# Mutating a nanobody against an SCP2 domain-containing protein

The target is an SCP2 domain-containing protein from an unclassified Hyphomicrobium.

Target sequence: MIGLFERLPALVEANADLVKRGRFLSTDFALVVGATPLLVRVEAGRVTSVARGPFLLRPWTFSITAAPETWLKLLKPVPDPGTHDLMALSKVGLARIEGNLQPFMANLQVIKDIVTAPRALM

Starting nanobody, numbered sequentially along the chain: QVQLVESGGGLVQPGGSLRLSCAASGSISSNSAMGWYRQAPGKQRELVAHILGPTYTNYADSVKGRFTISRDNAKNTVYLQMNSLKPEDTAVYYCNEAKDVTLYGGKLKPRGDESWGQGTQVTVSS

Structure prediction before any mutation:
């Protein structure tokens, strides 16, 4: 699971349309897999790094926390309804989305497509 | 550093309607978390409604179906339409922007970094 998210720089780079659509997004956010935070750095739509925690100072703008099994459901090549996007997971209490949500809400589809890019490896 | 100013409060009979406005000075993103809270005498301040981005609204159970939160980003303004007002709705109503929130289980909860208006009185009385 964590290893899949560590592939995000290459996976997003390989998707030129996604980089173009996300070109106005620059943010740091955490993907928290159970208790393990992954700091994802985005610069102009490109994922420039993924760093595995722990982090003392929580160096991110917002975080998305879910159990490992929840992340697996989201990453299925054809996900089930209700586990198909981040807002759906939050609505049913399977994900917690916290922090400054302005960049998240402004870029919902781009962030979903970044986070779900590992579906290509499933 | 956003300043929030509420207006539209007043005295209204039970069953009546009011529309509250919250005008923001400075920049509010169309995707920020905005909310209405109220505080009746002797009670704690309570959530009335939140709006986050264009698609996510959340209401207190006591106002569902009667109150509607909306935003007009061109006017930098958030509204609360209050219908079928009851004496229990009597309170000072406060507008809020929260830049640090939790979204979980269909609920939006502020965690900090909030801006508050000074409030507008709503009185529902026969």
């Amino acid at each position: 699971m964590i290893g899949l998210f560590e592939r995000l720089p290459a996976l997003v780079e390989a998707n030129a349309d996604l980089v173009k659509r996300g070109r106005f997004l620059s943010t740091d956010f955490a993907l928290v897999v159970g208790a393990t935070p992954l700091l994802v750095r985005v610069e102009a739509g490109r994922v420039t790094s993924v760093a595995r925690g722990p982090f003392l100072l929580r160096p991110w703008t917002f975080s998305i926390t879910a159990a490992p099994e929840t992340w697996l459901k989201l990453l299925k090549p054809v996900p089930d309804p209700g586990t198909h996007d981040l807002m759906a997971l939050s609505k049913v209490g399977l994900a917690r989305i916290e922090g400054n949500l302005q960049p998240f809400m402004a870029n919902l589809q781009v962030i979903k497509d970044i986070v779900t890019a590992p579906r290509a490896l499933m | 550093q956003v300043q929030l100013v509420e207006s539209g409060g007043g005295l209204v009979q039970p069953g009546g309607s009011l529309r509250l406005s919250c005008a923001a000075s400075g920049s509010i993103s169309s995707n920020s978390a905005m909310g209405w809270y109220r505080q009746a005498p002797g009670k704690q301040r309570e959530l009335v409604a939140h709006i986050l981005g264009p698609t996510y609204t959340n209401y207190a159970d006591s106002v569902k179906g009667r109150f509607t939160i909306s935003r007009d980003n061109a006017k930098n303004t958030v509204y609360l339409q209050m219908n079928s007002l009851k004496p229990e709705d009597t309170a000072v109503y406060y507008c809020n922007e929260a830049k640090d929130v939790t979204l979980y289980g269909g609920k939006l909860k502020p965690r900090g970094d909030e801006s508050w208006g000074q409030g507008t009185q709503v009185t529902v009385s026969s």

None of these binders has been made or tested, and all structures and binding effects are computed predictions.

## G106A

Adding a methyl group to the binder's Gly106, in CDR3, lowers predicted affinity. The glycine only grazes the target's Ser90 and Lys91, while alanine makes a backbone hydrogen bond with Lys91. That apparent gain doesn't explain the drop. The loop may need a shape that glycine adopts more easily.

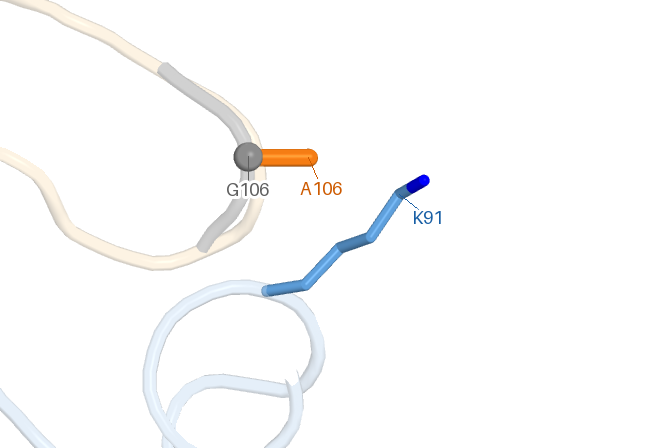
G106A beside the target's Lys91, with the old side chain in gray, the new one in orange and target residues in blue. Dashes in these pictures mark polar contacts in a single prediction; the discussion ignores those that don't recur across predictions.

## V101S

Serine in place of CDR3's Val101 scores far below the starting design. Both residues pair their backbone with the target's Gly99 and touch its Leu101, but small, polar serine is probably a poor partner for that leucine. Elsewhere, the binder's Tyr56 gains contact with the target's Met105, and its Arg111 stops resting against the target's Glu98.

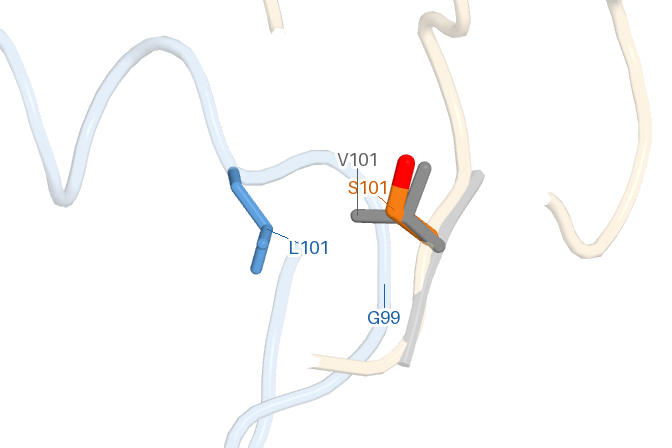
V101S with the target's Gly99 and Leu101.

## N31I

Predicted affinity rises when Asn31, in CDR1, becomes isoleucine. Asparagine lies against the target's helical Met105 and Ala106, whereas isoleucine merely brushes Gln102, and the binder's Ser29 lets go of Gln102.

The benefit may come from the neighbors. The binder's Ser32 gains hydrogen bonds to the target's Asn100 and Leu101 backbone, and its Asp100 gains one to the Asn100 backbone. N31I is carried forward in the best design so far.

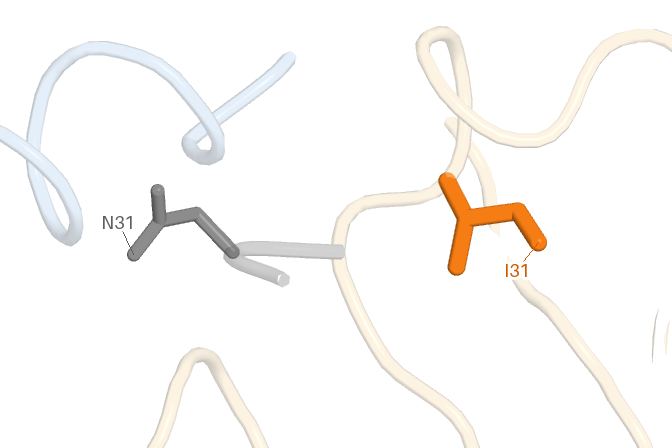
N31I, with the old binder laid onto the new pose and no target residue near enough to draw.

## K99N

Swapping CDR3's Lys99 for asparagine has a negative predicted effect. Either residue only skims the target's Gly99 and Asn100, so the contacts offer no explanation. Lysine's length or charge might help support the loop itself.

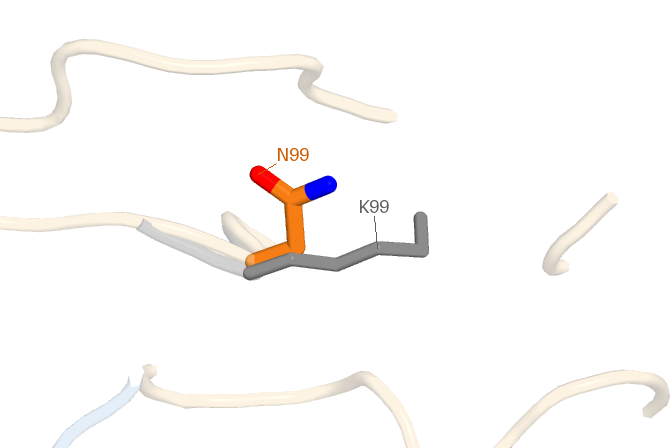
K99N, with no target residue close enough to show.

## L103D

With aspartate replacing Leu103 in CDR3, predicted affinity falls steeply. Leucine nestles against the target's Met87 and Ile97, while its backbone hydrogen-bonds to Ser90 and Ile97. Aspartate keeps those bonds and adds another to Ser90, but gives up the hydrophobic contacts. The binder's Gly106 also loses a backbone bond with Ser90. The new bond is unlikely to repay the cost of putting a charge on a greasy patch.

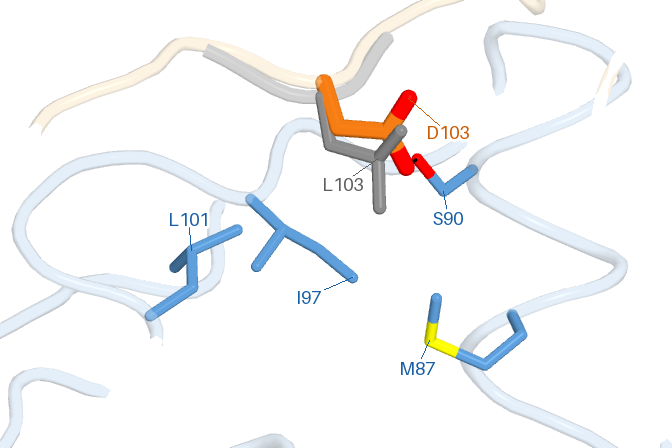
L103D among the target's Met87, Ser90, Ile97 and Leu101.

## Y104W

Changing CDR3's Tyr104 to tryptophan leaves predicted affinity about level. Tyrosine lies across the target's Gly93, Ala95 and Arg96 and hydrogen-bonds to the Gly93 backbone. Tryptophan preserves all of this except the Ala95 contact, though the binder's Asp100 loses its bond to the target's Asn100. The larger ring seems to fit without adding anything, and tyrosine stays.

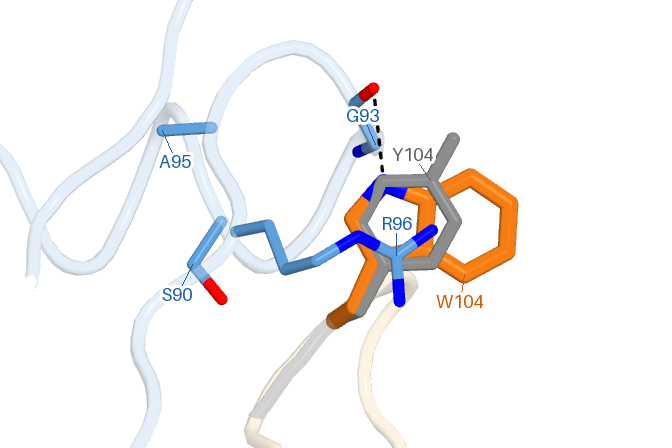
Y104W with the target's Ser90, Gly93, Ala95 and Arg96.

## G106Q

Glutamine at the binder's position 106 scores below the best design so far. In that design, Gly106 makes backbone hydrogen bonds with the target's Ser90 and Lys91. Glutamine leans on Lys91 but forms neither bond. Together with the alanine mutant, this suggests that the loop sits best with no side chain here.

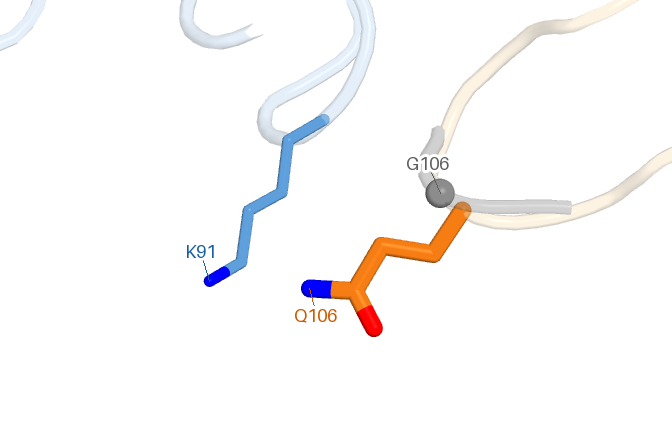
G106Q next to the target's Lys91.

## Y104P

The predicted effect of proline at the binder's position 104 is strongly negative. The complex can no longer be modelled reliably, so its contacts are unknown. Proline removes the aromatic ring that covers the target's Gly93, Ala95 and Arg96, and it constrains the backbone. Either change could unseat CDR3.

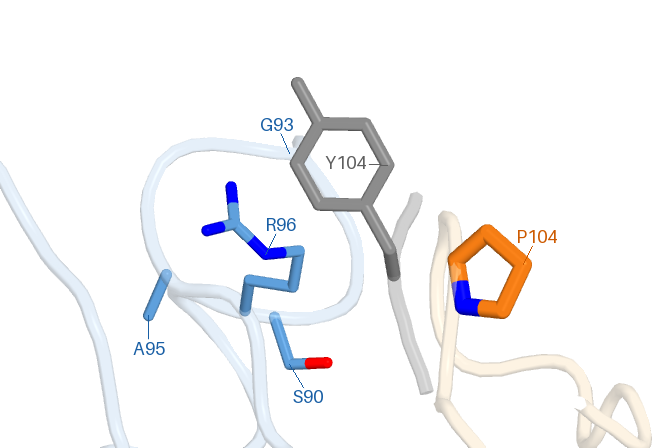
Y104P alongside the target's Ser90, Gly93, Ala95 and Arg96.

## D100P

Turning CDR3's Asp100 into proline sends predicted affinity sharply down. Aspartate touches the target's Gly99 and hydrogen-bonds to the backbone of its Asn100, while the mutant yields no trustworthy pose. Besides removing that polar side chain, proline may distort the adjoining stretch of CDR3, which pairs with the target's backbone.

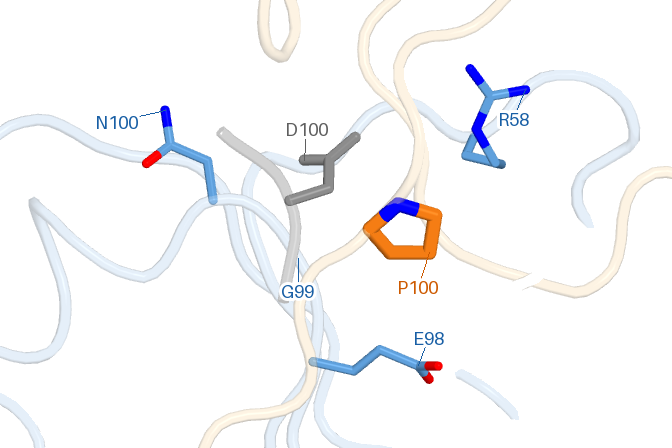
D100P with the target's Arg58, Glu98, Gly99 and Asn100.

## V101L

Leucine at the binder's position 101 scores far below valine. It keeps the backbone bond with the target's Gly99 and the contact with the target's Leu101. The binder's Tyr56 picks up Met105 on the target, while its Asp100 loses the bond to Asn100. These modest changes hardly account for so large a drop. Hydrophobicity alone seems insufficient, and valine's compact shape may matter too.

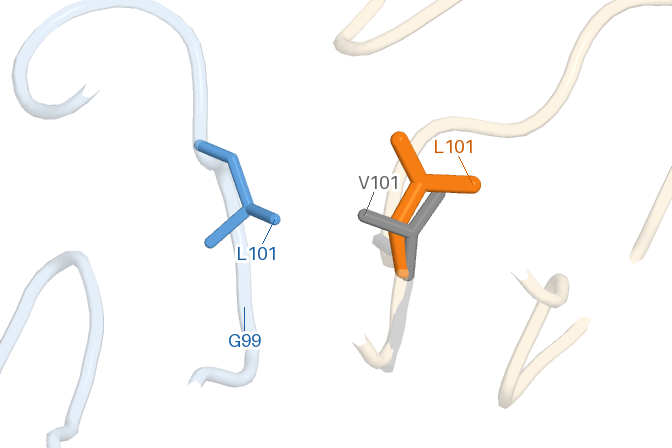
V101L with the target's Gly99 and Leu101.

## L103V

Shortening the binder's Leu103 to valine reduces predicted affinity. Its backbone still bonds to the target's Ser90 and Ile97, but the side-chain contacts with Met87 and Ile97 disappear, as does the bond between the binder's Gly106 and Ser90. Valine does less harm than aspartate, which suggests that this spot needs both nonpolar character and leucine's reach.

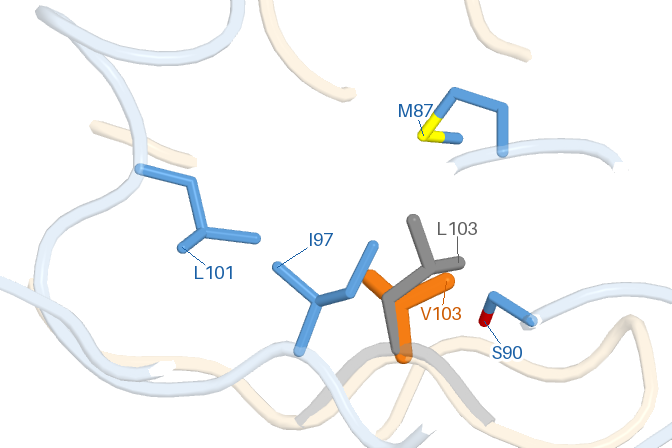
L103V among the target's Met87, Ser90, Ile97 and Leu101.

## V101T

Threonine in place of the binder's Val101 has a negative predicted effect. The backbone bond with the target's Gly99 survives, but contact with its Leu101 is lost. The binder's Ser32 trades its hydrogen bond to Asn100 for one to the Gly99 backbone, its Tyr56 meets Met105, and its Gly106 releases Ser90.

Threonine shares valine's branched shape and costs less than serine or leucine. The likely reading is that both shape and hydrophobicity count, and only valine among these supplies both.

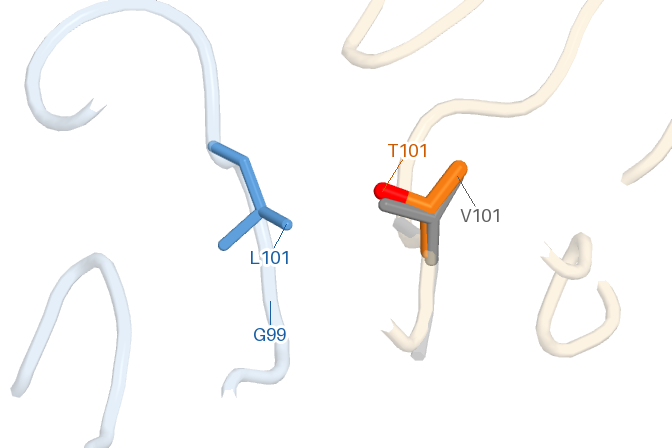
V101T with the target's Gly99 and Leu101.

## R111V

Predicted affinity falls when CDR3's Arg111 becomes valine. Arginine lies along the target's Glu98 and forms a salt bridge with it, while short, uncharged valine scarcely reaches it. The binder's Tyr56 gains contact with the target's Met105, but that apparently cannot make up for the lost charge pair.

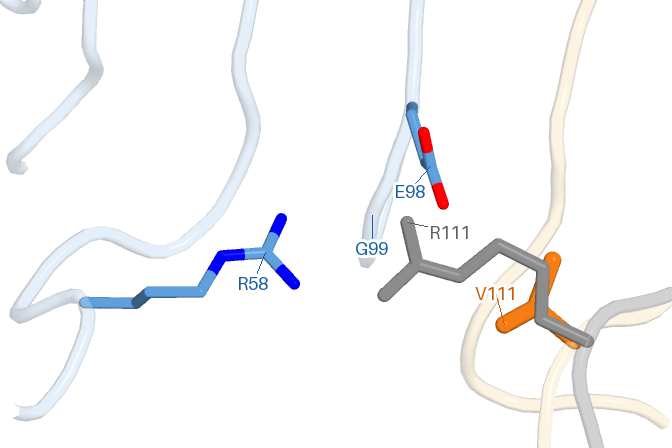
R111V with the target's Arg58, Glu98 and Gly99.

## S29I

Isoleucine in place of Ser29, in CDR1, scores above the best design so far. Serine has only glancing contact with the target's Asn100 and Gln102, and isoleucine makes no lasting contact at all.

The gain therefore looks indirect, perhaps a reshaping of CDR1. The binder's Ile31 now settles against the target's Gln102, Met105 and Ala106, a largely nonpolar surface that suits it. In exchange, the binder's Ser32 loses its bonds to the target's Asn100 and Leu101, and its Leu52 leaves that same leucine. S29I is carried forward with N31I.

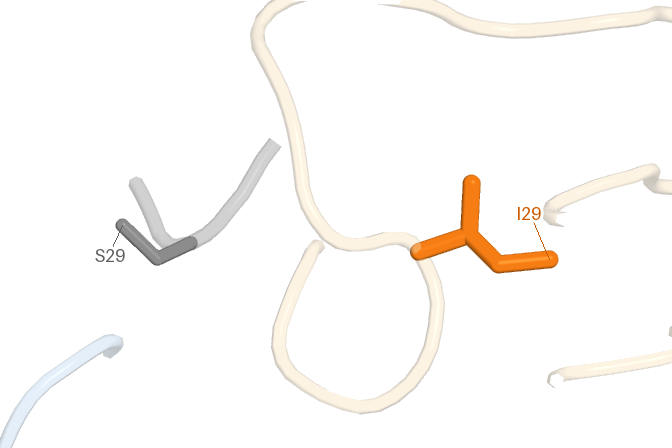
S29I, with the old binder laid onto the new pose and no target residue within drawing range.

## S27T

Replacing CDR1's Ser27 with threonine has a roughly neutral predicted effect. Both residues just brush the target's Gln102, so an extra methyl group at this edge of the interface probably has little to gain or disturb. Serine stays.

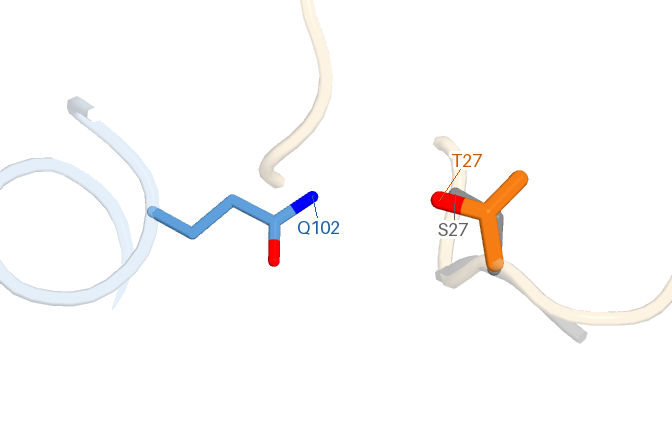
S27T near the target's Gln102.

## Y104F

Phenylalanine at the binder's position 104 scores about the same as tyrosine. Without the hydroxyl, the hydrogen bond to the target's Gly93 goes, but the ring still covers Gly93, Ala95 and Arg96. The binder's Thr102 also gains a hydrogen bond to the target's Glu98. Taken with tryptophan and proline, this suggests that the ring matters more than the hydroxyl. Tyrosine is retained.

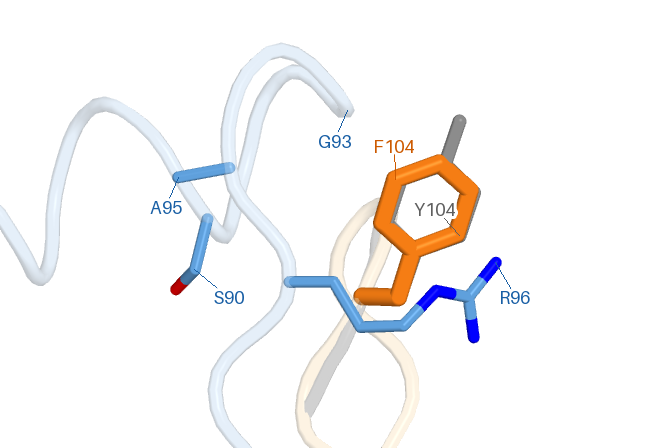
Y104F with the target's Ser90, Gly93, Ala95 and Arg96.

## S32Q

Lengthening CDR1's Ser32 to glutamine causes a large fall in predicted affinity. In the best design so far, serine hydrogen-bonds to the target's Gln102. Glutamine instead presses against the target's Asn100 and bonds to its Leu101 backbone. The binder's Thr102 gains a bond to Glu98, but its Thr55, in CDR2, loses one to Lys91. The longer side chain may crowd the site and shift the nanobody.

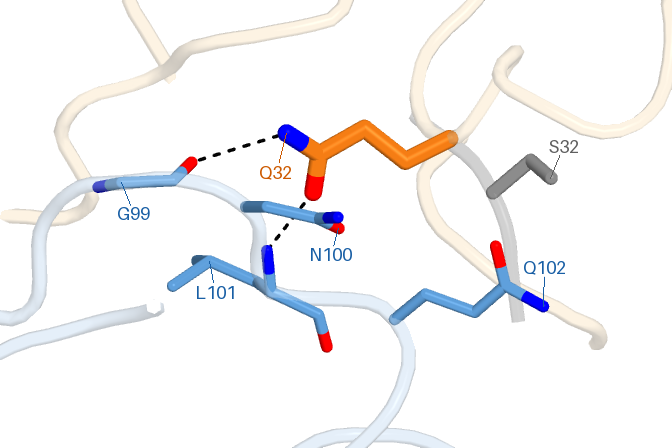
S32Q with the target's Gly99, Asn100, Leu101 and Gln102.

## The resulting design: S29I + N31I

The best design overall carries S29I + N31I. It scores above the starting nanobody, and its interface is predicted with confidence.

Final sequence: QVQLVESGGGLVQPGGSLRLSCAASGSIISISAMGWYRQAPGKQRELVAHILGPTYTNYADSVKGRFTISRDNAKNTVYLQMNSLKPEDTAVYYCNEAKDVTLYGGKLKPRGDESWGQGTQVTVSS

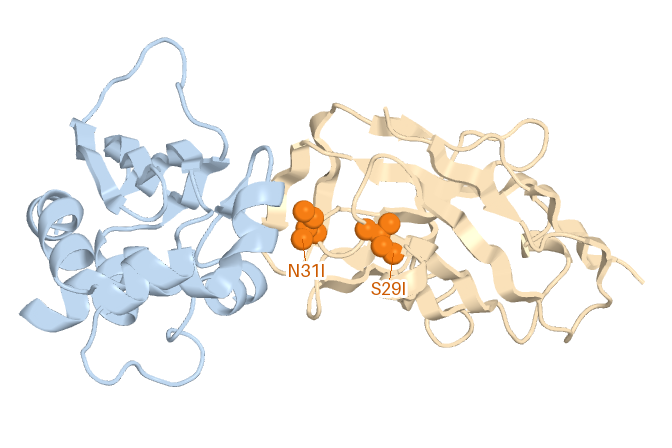
The final complex, with the target in pale blue, the binder in pale orange and the mutated side chains as orange spheres.

## What this target wants from a binder

The predictions favor a CDR3 that pairs its backbone with the target's Ile97 and Gly99 and then reaches Ser90 and Lys91. Along that loop, they prefer compact, nonpolar valine at 101 against the target's Leu101, and leucine at 103 against Met87 and Ile97. Position 104 suits an aromatic ring, with tyrosine, phenylalanine and tryptophan about equal. Glycine is favored at 106, and arginine at 111 for the salt bridge to the target's Glu98. Lysine is preferred to asparagine at 99, for unclear reasons.

In CDR1, the predictions favor isoleucine at 31 facing the target's Gln102, Met105 and Ala106, with isoleucine at 29 apparently helping to place it. Small, polar serine suits 32. CDR2's Leu52, Thr55 and Tyr56 also contact the target, but no mutant probes their preferences.

The computed results argue against proline at 100 or 104, a polar or larger residue at 101, a short or acidic one at 103, a side chain at 106 and glutamine at 32. They also caution against judging a mutation by a new hydrogen bond, since G106A, L103D and S32Q each make one and still lower predicted affinity.